Interviewer: The target is a Clan AA aspartic protease from the Cyanobacteriota/Melainabacteria group.

Target sequence: MYLRKTKSITGQFDEAGRVLLPVTLMASDGFELIVEALVNLEFTGALVLPESLARSIGWRCLGARRVQIGNHVELLHHYIGVMSLGGTTQTVVALGSYRNVAEVGHKLLSGRRLTVDFARQSVIVEEVV

Starting nanobody, numbered sequentially along the chain: DVQLVESGGGLVQPGGSLRLSCAASGRTYSSFLMGWFRQAPGKAREFVVAIDYFGTTKDAVSLEGRFTISRDNAKNTVYLQINSLRPEDTAVYYCASGNYVSLYRASDESTYNYWGQGTLVTVSS

Structure prediction before any mutation:
Amino acid sequence: MYLRKTKSITGQFDEAGRVLLPVTLMASDGFELIVEALVNLEFTGALVLPESLARSIGWRCLGARRVQIGNHVELLHHYIGVMSLGGTTQTVVALGSYRNVAEVGHKLLSGRRLTVDFARQSVIVEEVV
Amino acid sequence: DVQLVESGGGLVQPGGSLRLSCAASGRTYSSFLMGWFRQAPGKAREFVVAIDYFGTTKDAVSLEGRFTISRDNAKNTVYLQINSLRPEDTAVYYCASGNYVSLYRASDESTYNYWGQGTLVTVSS
């Protein structure tokens, strides 16, 4: 059995020092878009997208579900679509958000190594096989 | 594919104002990031301002807010309002679009996949 380390992707910091990763979203017609998504290690799902973005790229709405956000529960739509991170394409369920920010969480980062070096201002994500 | 058509260039006096338009046709997601660049005679093309799908903007720091971008998603059109025009603003202004959703690389020309033909703005001294 051959285990091969796949290519890494480079992230970056925003002005507030939060960690961003480039995520490729596939629209329903196959067109690819790149979004800089915040890494949110407190989010256990895969992906958060702005509602208007998810709809504009034709991701299918799966309906609304109750979601705990901080100290309260919100009713938020879920969307299914195809995305890639680091060259790996996968189908994900994204949580729709009223904020104009995309986020990645635990479920998307599982099986990957996130390395954040604050001293060198570097962010690297690698798939670990 | 996306086609970008600029309009609104012309001759203006110093201190005046001008509004440029850029109509985009084609796939909506090809114009999620829209930007304006300009090229003065004998100079490299430079970033002016960009707007993302959500209406968030980023401008070149050196232009100190004299350049305002807005968009009308229903018409798939962006506008560049130029105020307090100066002779050094004389340039060909280019509209560009890219498949990025965020502004972090908006000042980099390589971020943009489609470019208009440009519209000339001349500010007479």

Designer: All structures and effects on binding here come from computer prediction, not laboratory measurement.

Interviewer: Do the binder changes Asn99 to Ser, Tyr100 to Leu and Val101 to Tyr weaken binding?

Designer: Yes, it is predicted to be far weaker. In the starting CDR3 loop, Asn99 and Val101 form backbone hydrogen bonds with the target's Ile34, while Tyr100 rests against it. Val101 also nestles among the target's Leu33, Val35 and Leu53, where tyrosine may be too bulky. The variant has no reliable pose, so that is only an inference.

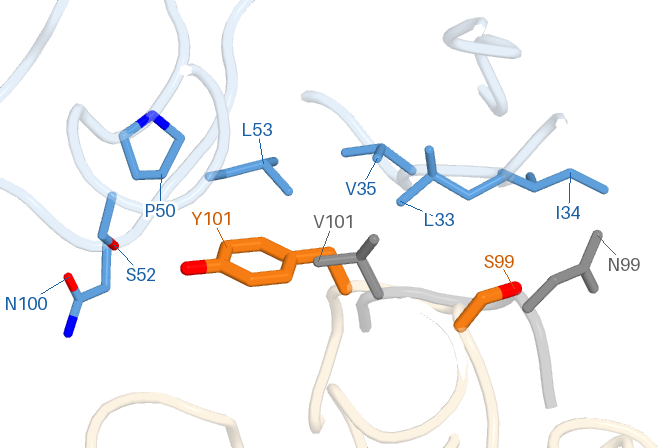
Binder Val101 to Tyr and Asn99 to Ser near target Leu33, Ile34 and Val35, with old side chains gray, new ones orange and target residues blue. Each close-up shows one of several predicted models, with close polar atoms joined by dashes; only those that persist from model to model count as bonds in the text.

Interviewer: After Phe32 to Ile and Asn99 to Ser, how well does it bind?

Designer: Probably less well than before. Phe32, in CDR1, covers the target's hydrophobic Leu33, Leu53 and Ile57, and Asn99 lies against the target's Phe31. Both replacements are smaller, but the variant's placement is too uncertain to show which matters. The starting design remains the incumbent.

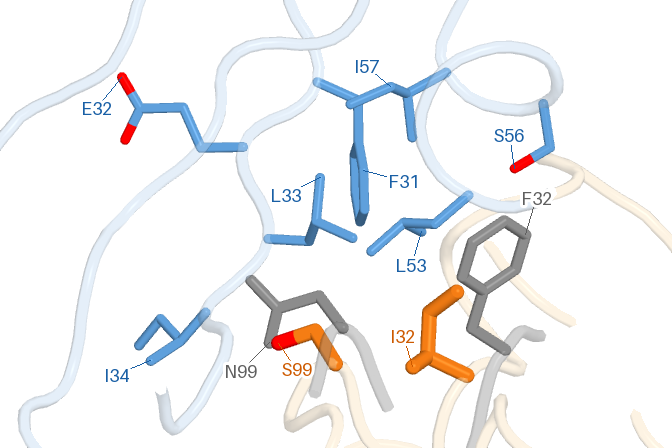
Binder Asn99 to Ser and Phe32 to Ile near target Phe31, Leu33 and Leu53.

Interviewer: If the incumbent acquires Ser102 to Thr, which way does binding move?

Designer: Upward, the model predicts, and the change is kept. Either residue only grazes the target's Glu36, so contacts don't explain the gain. Threonine's branching might favor an extended backbone in this part of CDR3.

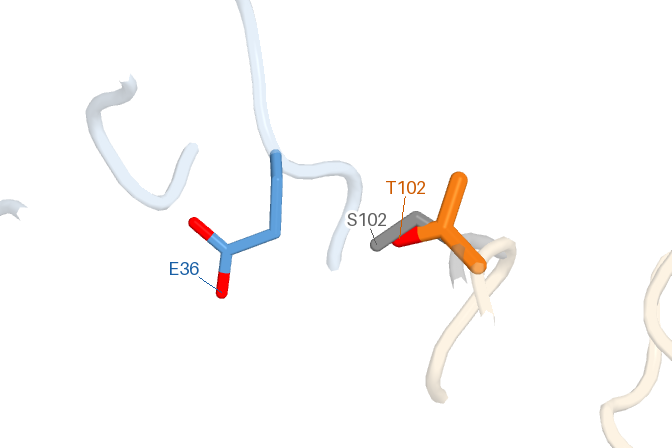
Binder Ser102 to Thr beside target Glu36.

Interviewer: Is a variant with Tyr29 to Phe, Tyr53 to Arg and Tyr100 to Phe a weaker or stronger partner?

Designer: Weaker, by prediction. Tyr29 lies across the target's Ala27, Asp29, Phe31 and Ile57, whereas Phe29 holds no lasting contact. In CDR2, Arg53 hydrogen bonds to the target's Ser56 but loses tyrosine's bond to the backbone of target Ser52. Phe100 still meets the target's Ile34, so I suspect the other two changes more.

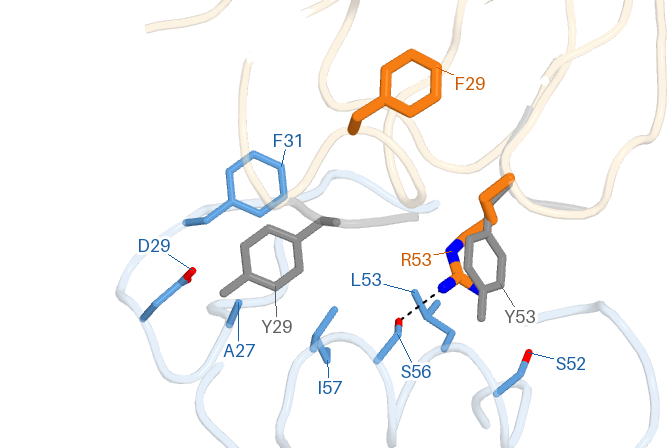
Binder Tyr53 to Arg and Tyr29 to Phe near target Asp29, Phe31, Ser52 and Ser56.

Interviewer: Would Tyr100 to Pro with Tyr114 to Lys weaken it?

Designer: Yes, greatly, in the prediction. Tyr114 has no regular contact with the target, but Tyr100 sits between the residues that pair with the backbone of target Ile34. Proline restricts the backbone and could distort that pairing, though the variant yields no dependable pose to check.

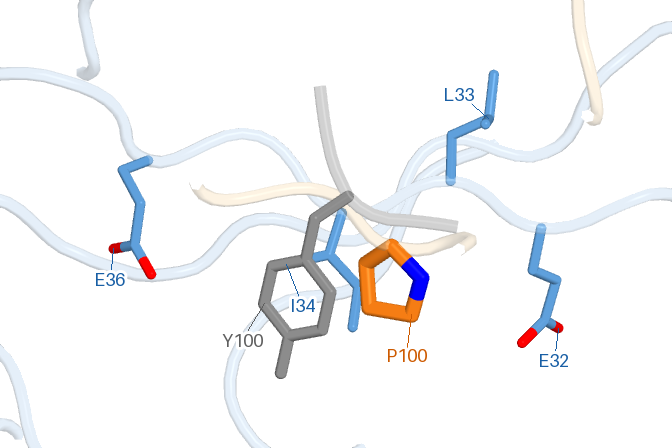
Binder Tyr100 to Pro, laid onto the earlier design's pose, near target Leu33 and Ile34.

Interviewer: How does it bind after Tyr53 to Gln and Tyr104 to Phe?

Designer: Probably better, and both are carried forward. Phe104, in CDR3, keeps the contacts with the target's Asp14, Leu20 and Glu36 and adds Gln12. The binder's Tyr100 and Thr102 also gain hydrogen bonds to that Glu36. Gln53 gives up tyrosine's hydrogen bond and only brushes the target's Leu53, so the benefit may come from the region around binder position 104.

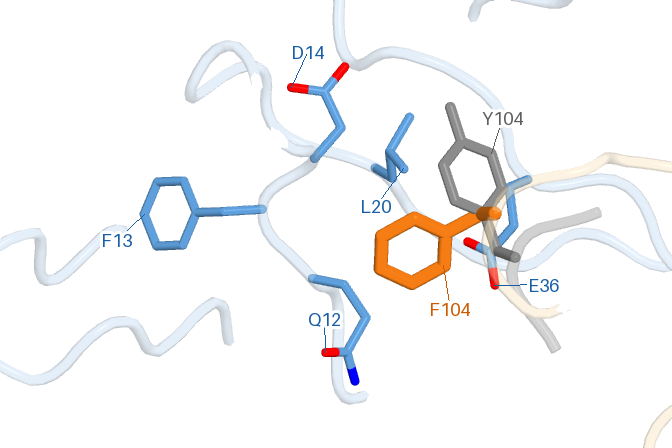
Binder Tyr104 to Phe near target Gln12, Asp14, Leu20 and Glu36.

Interviewer: Suppose the incumbent takes Arg27 to Lys and Phe104 to Tyr. Where does binding go?

Designer: Downward, most likely. Arg27, in CDR1, forms a salt bridge with the target's Asp29 and leans on the target's Phe31, while lysine hardly reaches that aspartate. Tyr104 loses the target's Asp14, and the binder's Tyr100 lets go of target Glu36. Either change could be responsible.

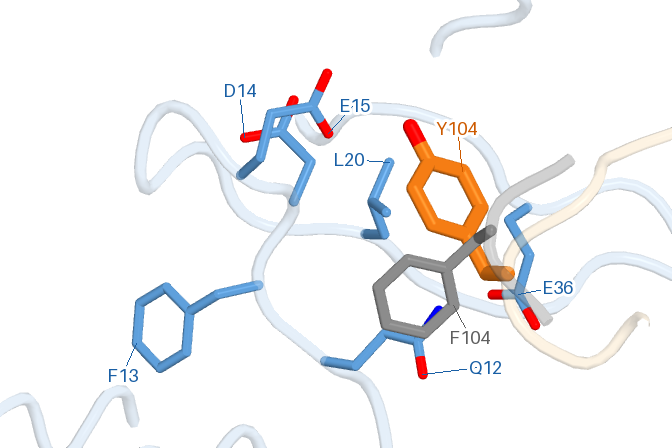
Binder Phe104 to Tyr near target Gln12, Asp14, Leu20 and Glu36.

Interviewer: Do Ser30 to Gly, Tyr100 to Thr and Thr102 to Leu make a weaker or stronger partner?

Designer: Much weaker, the model suggests, and it cannot place the variant with confidence. Ser30 only skims the target's Phe31, but Tyr100 and Thr102 together cover the target's Ile34, Val35 and Glu36, both hydrogen bonding to the glutamate. Replacing the pair may loosen CDR3's hold on that strand.

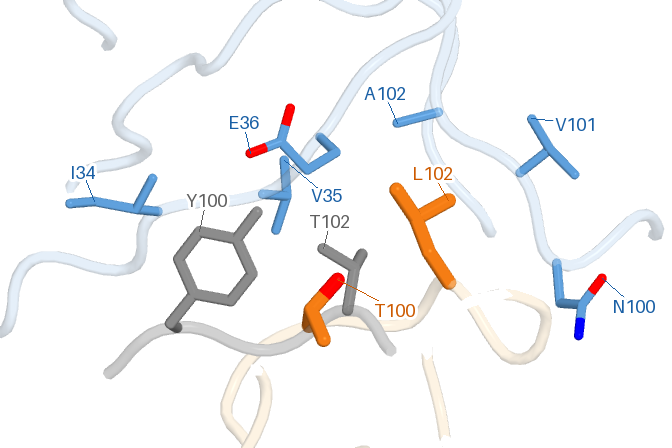
Binder Thr102 to Leu and Tyr100 to Thr near target Ile34, Val35 and Glu36.

Interviewer: Is binding weakened by Phe32 to Leu, Gln53 to Tyr and Tyr100 to Phe?

Designer: No, it is predicted to be stronger, and all three join the incumbent. The restored Tyr53 hydrogen bonds to the target's Ser56 and the backbone of Ser52. Leu32 stays on the target's Leu33, trading Leu53 and Ser56 for Phe31, while the binder's Val101 regains target Leu53. Phe100 keeps the target's Ile34 but loses Glu36, and Arg27's salt bridge disappears. The gains seem to outweigh those losses, though no single change can take the credit.

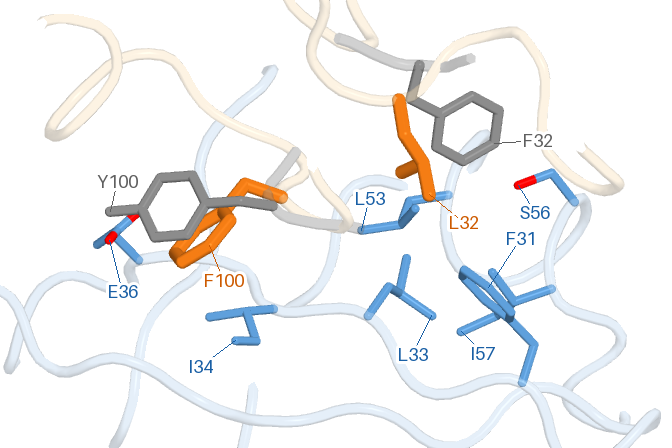
Binder Phe32 to Leu and Tyr100 to Phe near target Phe31, Leu33, Ile34 and Glu36.

Interviewer: How well does it bind after Phe54 to Asn?

Designer: Probably far less well. Phe54, in CDR2, rests on the target's Pro50 and Asn100. Asparagine swaps that packing for a hydrogen bond to the target's Ser52, and the binder's Tyr29 and Tyr53 each lose a hydrogen bond. As this change comes alone, it suggests that a small polar group cannot replace a ring against the proline.

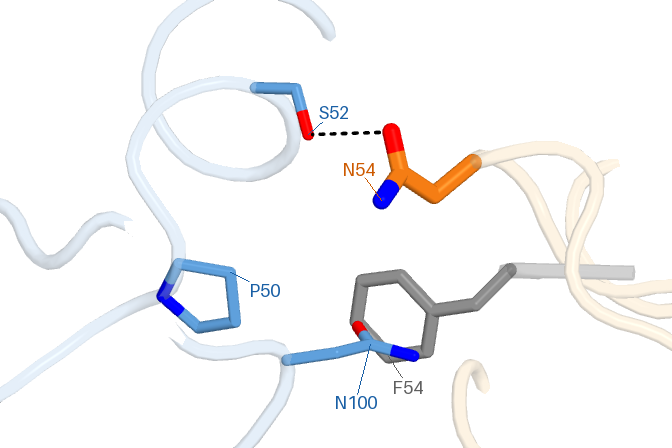
Binder Phe54 to Asn near target Pro50, Ser52 and Asn100.

Interviewer: Which way would Tyr29 to His, Phe54 to Tyr and Thr102 to Asn move binding?

Designer: Sharply downward, in the model. His29 loses the target's Ala27 and Asp29, hydrogen bond included, and bonds to the backbone of target Ser56 instead. Tyr54 retains phenylalanine's contacts, and Asn102 bonds to the backbone of target Glu36. The shift at position 29 is the most visible loss, but the others aren't cleared.

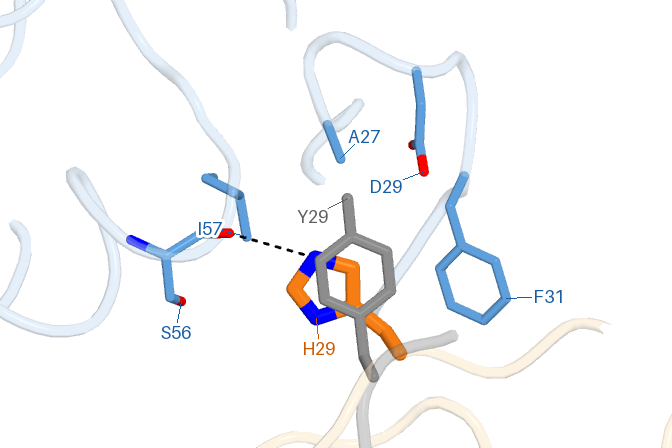
Binder Tyr29 to His near target Ala27, Asp29, Phe31 and Ser56.

Interviewer: Is the variant with Tyr53 to Glu and Phe100 to Tyr weaker or stronger?

Designer: Far weaker, by prediction. Either ring at position 100 lies on the target's Ile34. Glu53 keeps a hydrogen bond to the target's Ser56 but loses Leu53 and the Ser52 backbone. A negative charge beside that leucine, on an acid-rich face of the target, is plausibly costly.

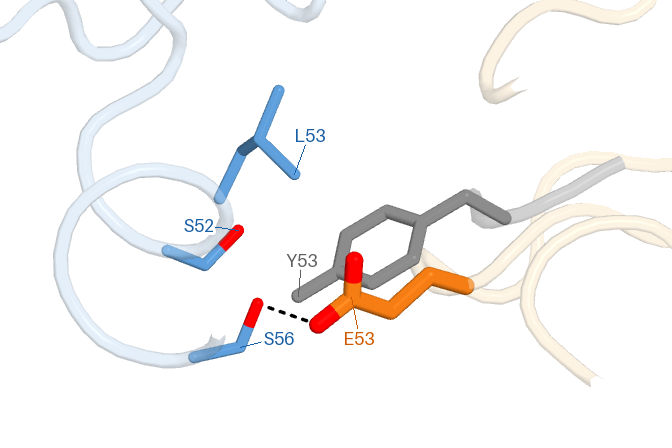
Binder Tyr53 to Glu near target Ser52, Leu53 and Ser56.

Interviewer: Does Ser107 to Pro make it a weaker binder?

Designer: Yes, that is the prediction. Neither residue has a stable contact with the target, yet the binder's nearby Arg105 loses its contact with target Gln12. Proline may reshape CDR3 and so act from a distance.

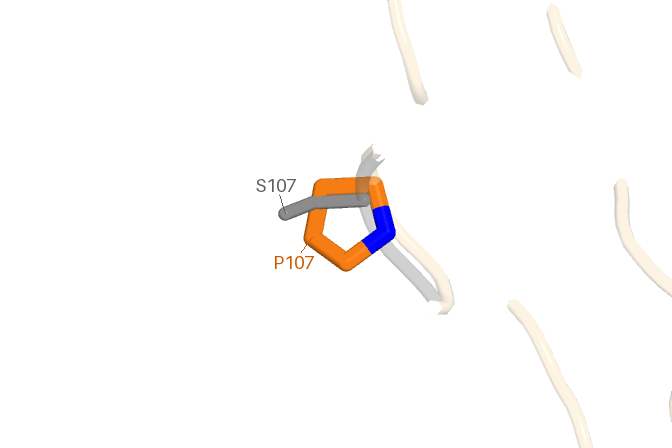
Binder Ser107 to Pro, with no target residue close enough to draw.

Interviewer: And how does it bind after Ser31 to Asn, Phe100 to Tyr and Phe104 to Ala?

Designer: Probably better, and this becomes the incumbent. The contacts don't say why. Binder position 31 stays clear of the target, position 100 stays on target Ile34, and Ala104 keeps only the target's Glu36, giving up Asp14 and Leu20. Evidently a ring at 104 is dispensable. Tyr100's presence here also points toward Glu53 as the trouble in that earlier pair.

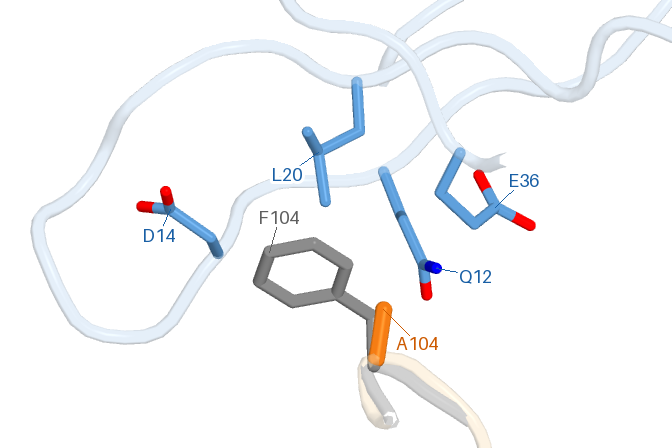
Binder Phe104 to Ala near target Asp14, Leu20 and Glu36.

Interviewer: If it acquires Arg27 to Gly, Tyr29 to Ser and Tyr100 to His, where does binding go?

Designer: Downward, most likely. Arg27 has no consistent contact by now, and His100 still meets the target's Ile34. Ser29, however, loses all of tyrosine's packing on the target's Ala27, Asp29, Phe31 and Ile57, along with the hydrogen bond to the aspartate. Serine has a hydroxyl but presumably lacks the reach.

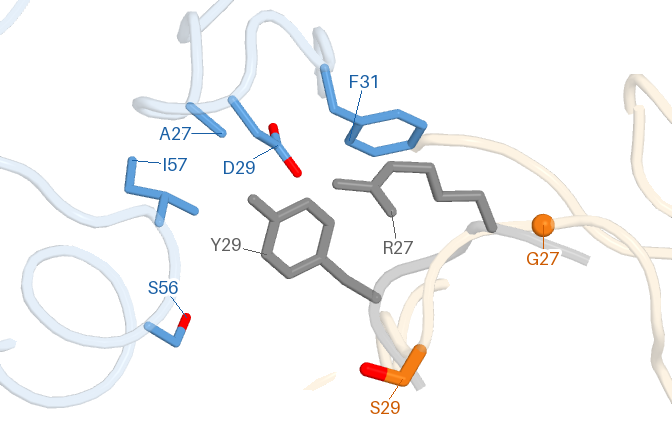
Binder Tyr29 to Ser and Arg27 to Gly near target Ala27, Asp29, Phe31 and Ile57.

Interviewer: Do Tyr53 to Thr and Asn99 to His give a weaker or stronger partner?

Designer: A far weaker one, the model says. Thr53 loses tyrosine's packing on the target's Leu53 and its bond to Ser56. His99 preserves the backbone pairing with target Ile34 and even adds a bond to the backbone of target Glu32. Those extra contacts don't rescue it, perhaps because position 53 no longer reaches the target's helix.

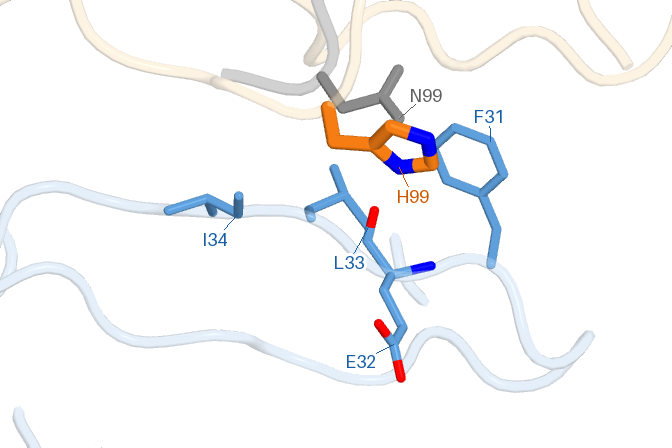
Binder Asn99 to His near target Phe31, Glu32 and Ile34.

Interviewer: Would Asn99 to Glu with Val101 to Leu weaken it?

Designer: Yes, it is predicted to be much weaker, with no trustworthy pose. Both positions pair with the backbone of target Ile34. Glutamate would put a charge near the target's Glu32, and leucine could crowd the space valine fills among the target's Leu33, Val35 and Leu53. Both explanations are conjecture.

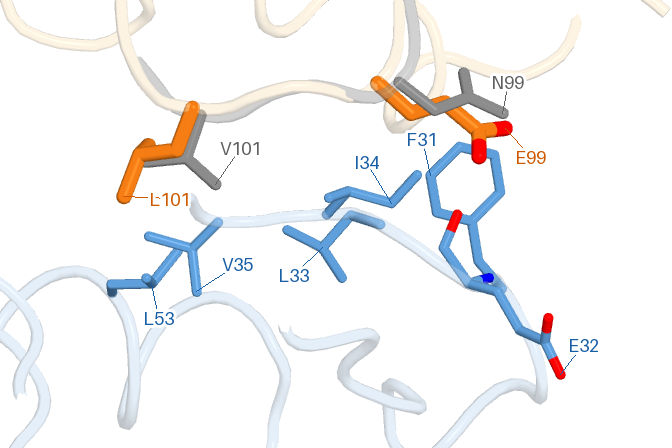
Binder Val101 to Leu and Asn99 to Glu, laid onto the earlier design's pose, near target Glu32, Leu33, Ile34 and Val35.

Interviewer: After Tyr53 to Phe and Asn99 to Ser, how well does it bind?

Designer: Probably about as well as before, so the incumbent stays. Phe53 cannot hydrogen bond to the target's Ser56 but lies against Ser52, Leu53 and Ser56 on that helix. Ser99 loses the target's Phe31 while keeping the backbone bond to Ile34. This hints that the ring matters more than the hydroxyl at 53, and that Ser99's companions caused much of the earlier trouble.

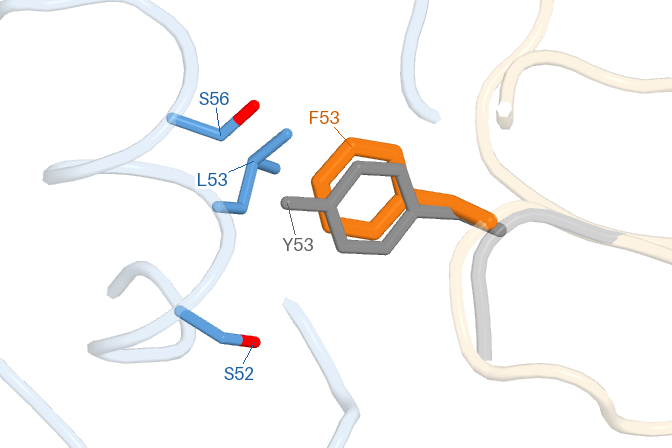
Binder Tyr53 to Phe near target Ser52, Leu53 and Ser56.

Interviewer: Which design comes out best overall?

Designer: The incumbent, whose net changes are Ser31 to Asn, Phe32 to Leu, Ser102 to Thr and Tyr104 to Ala. It is predicted to bind far better than the start, with a confidently modelled interface.

Final sequence: DVQLVESGGGLVQPGGSLRLSCAASGRTYSNLLMGWFRQAPGKAREFVVAIDYFGTTKDAVSLEGRFTISRDNAKNTVYLQINSLRPEDTAVYYCASGNYVTLARASDESTYNYWGQGTLVTVSS

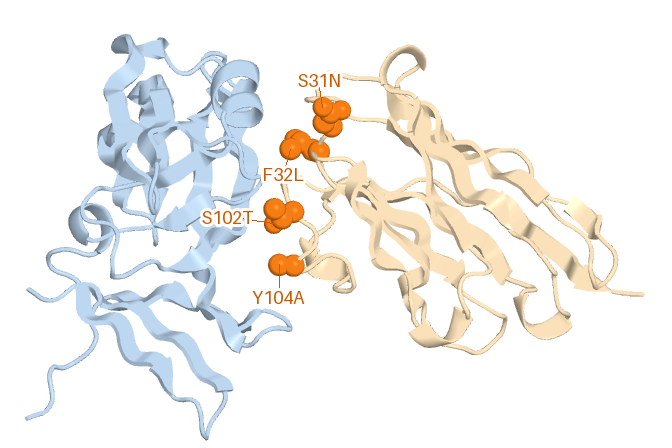
The whole final complex, with the target pale blue, the binder pale orange and side chains that differ from the start as orange spheres.

Interviewer: What does this target want from a binder?

Designer: The predictions favor a CDR3 that pairs with the backbone of target Ile34 through binder positions 99 and 101. That suits a small, neutral residue at 99, an aromatic ring at 100, a compact valine at 101 and threonine at 102. Alanine suffices at 104, while Arg105 reaches the target's Gln12.

Around that core, they favor binder Tyr29 spanning the target's Ala27, Asp29, Phe31 and Ile57, and a hydrophobic residue such as leucine at 32 against target Leu33. CDR2 does best with tyrosine or phenylalanine at 53 on the target's helix, and phenylalanine at 54 on target Pro50.

The clearest things to avoid in the binder are asparagine at 54 and proline at 107, each predicted to hurt on its own. Combined changes also caution against replacing Tyr29, enlarging Val101, putting proline at 100, threonine at 53, or glutamate at 53 or 99.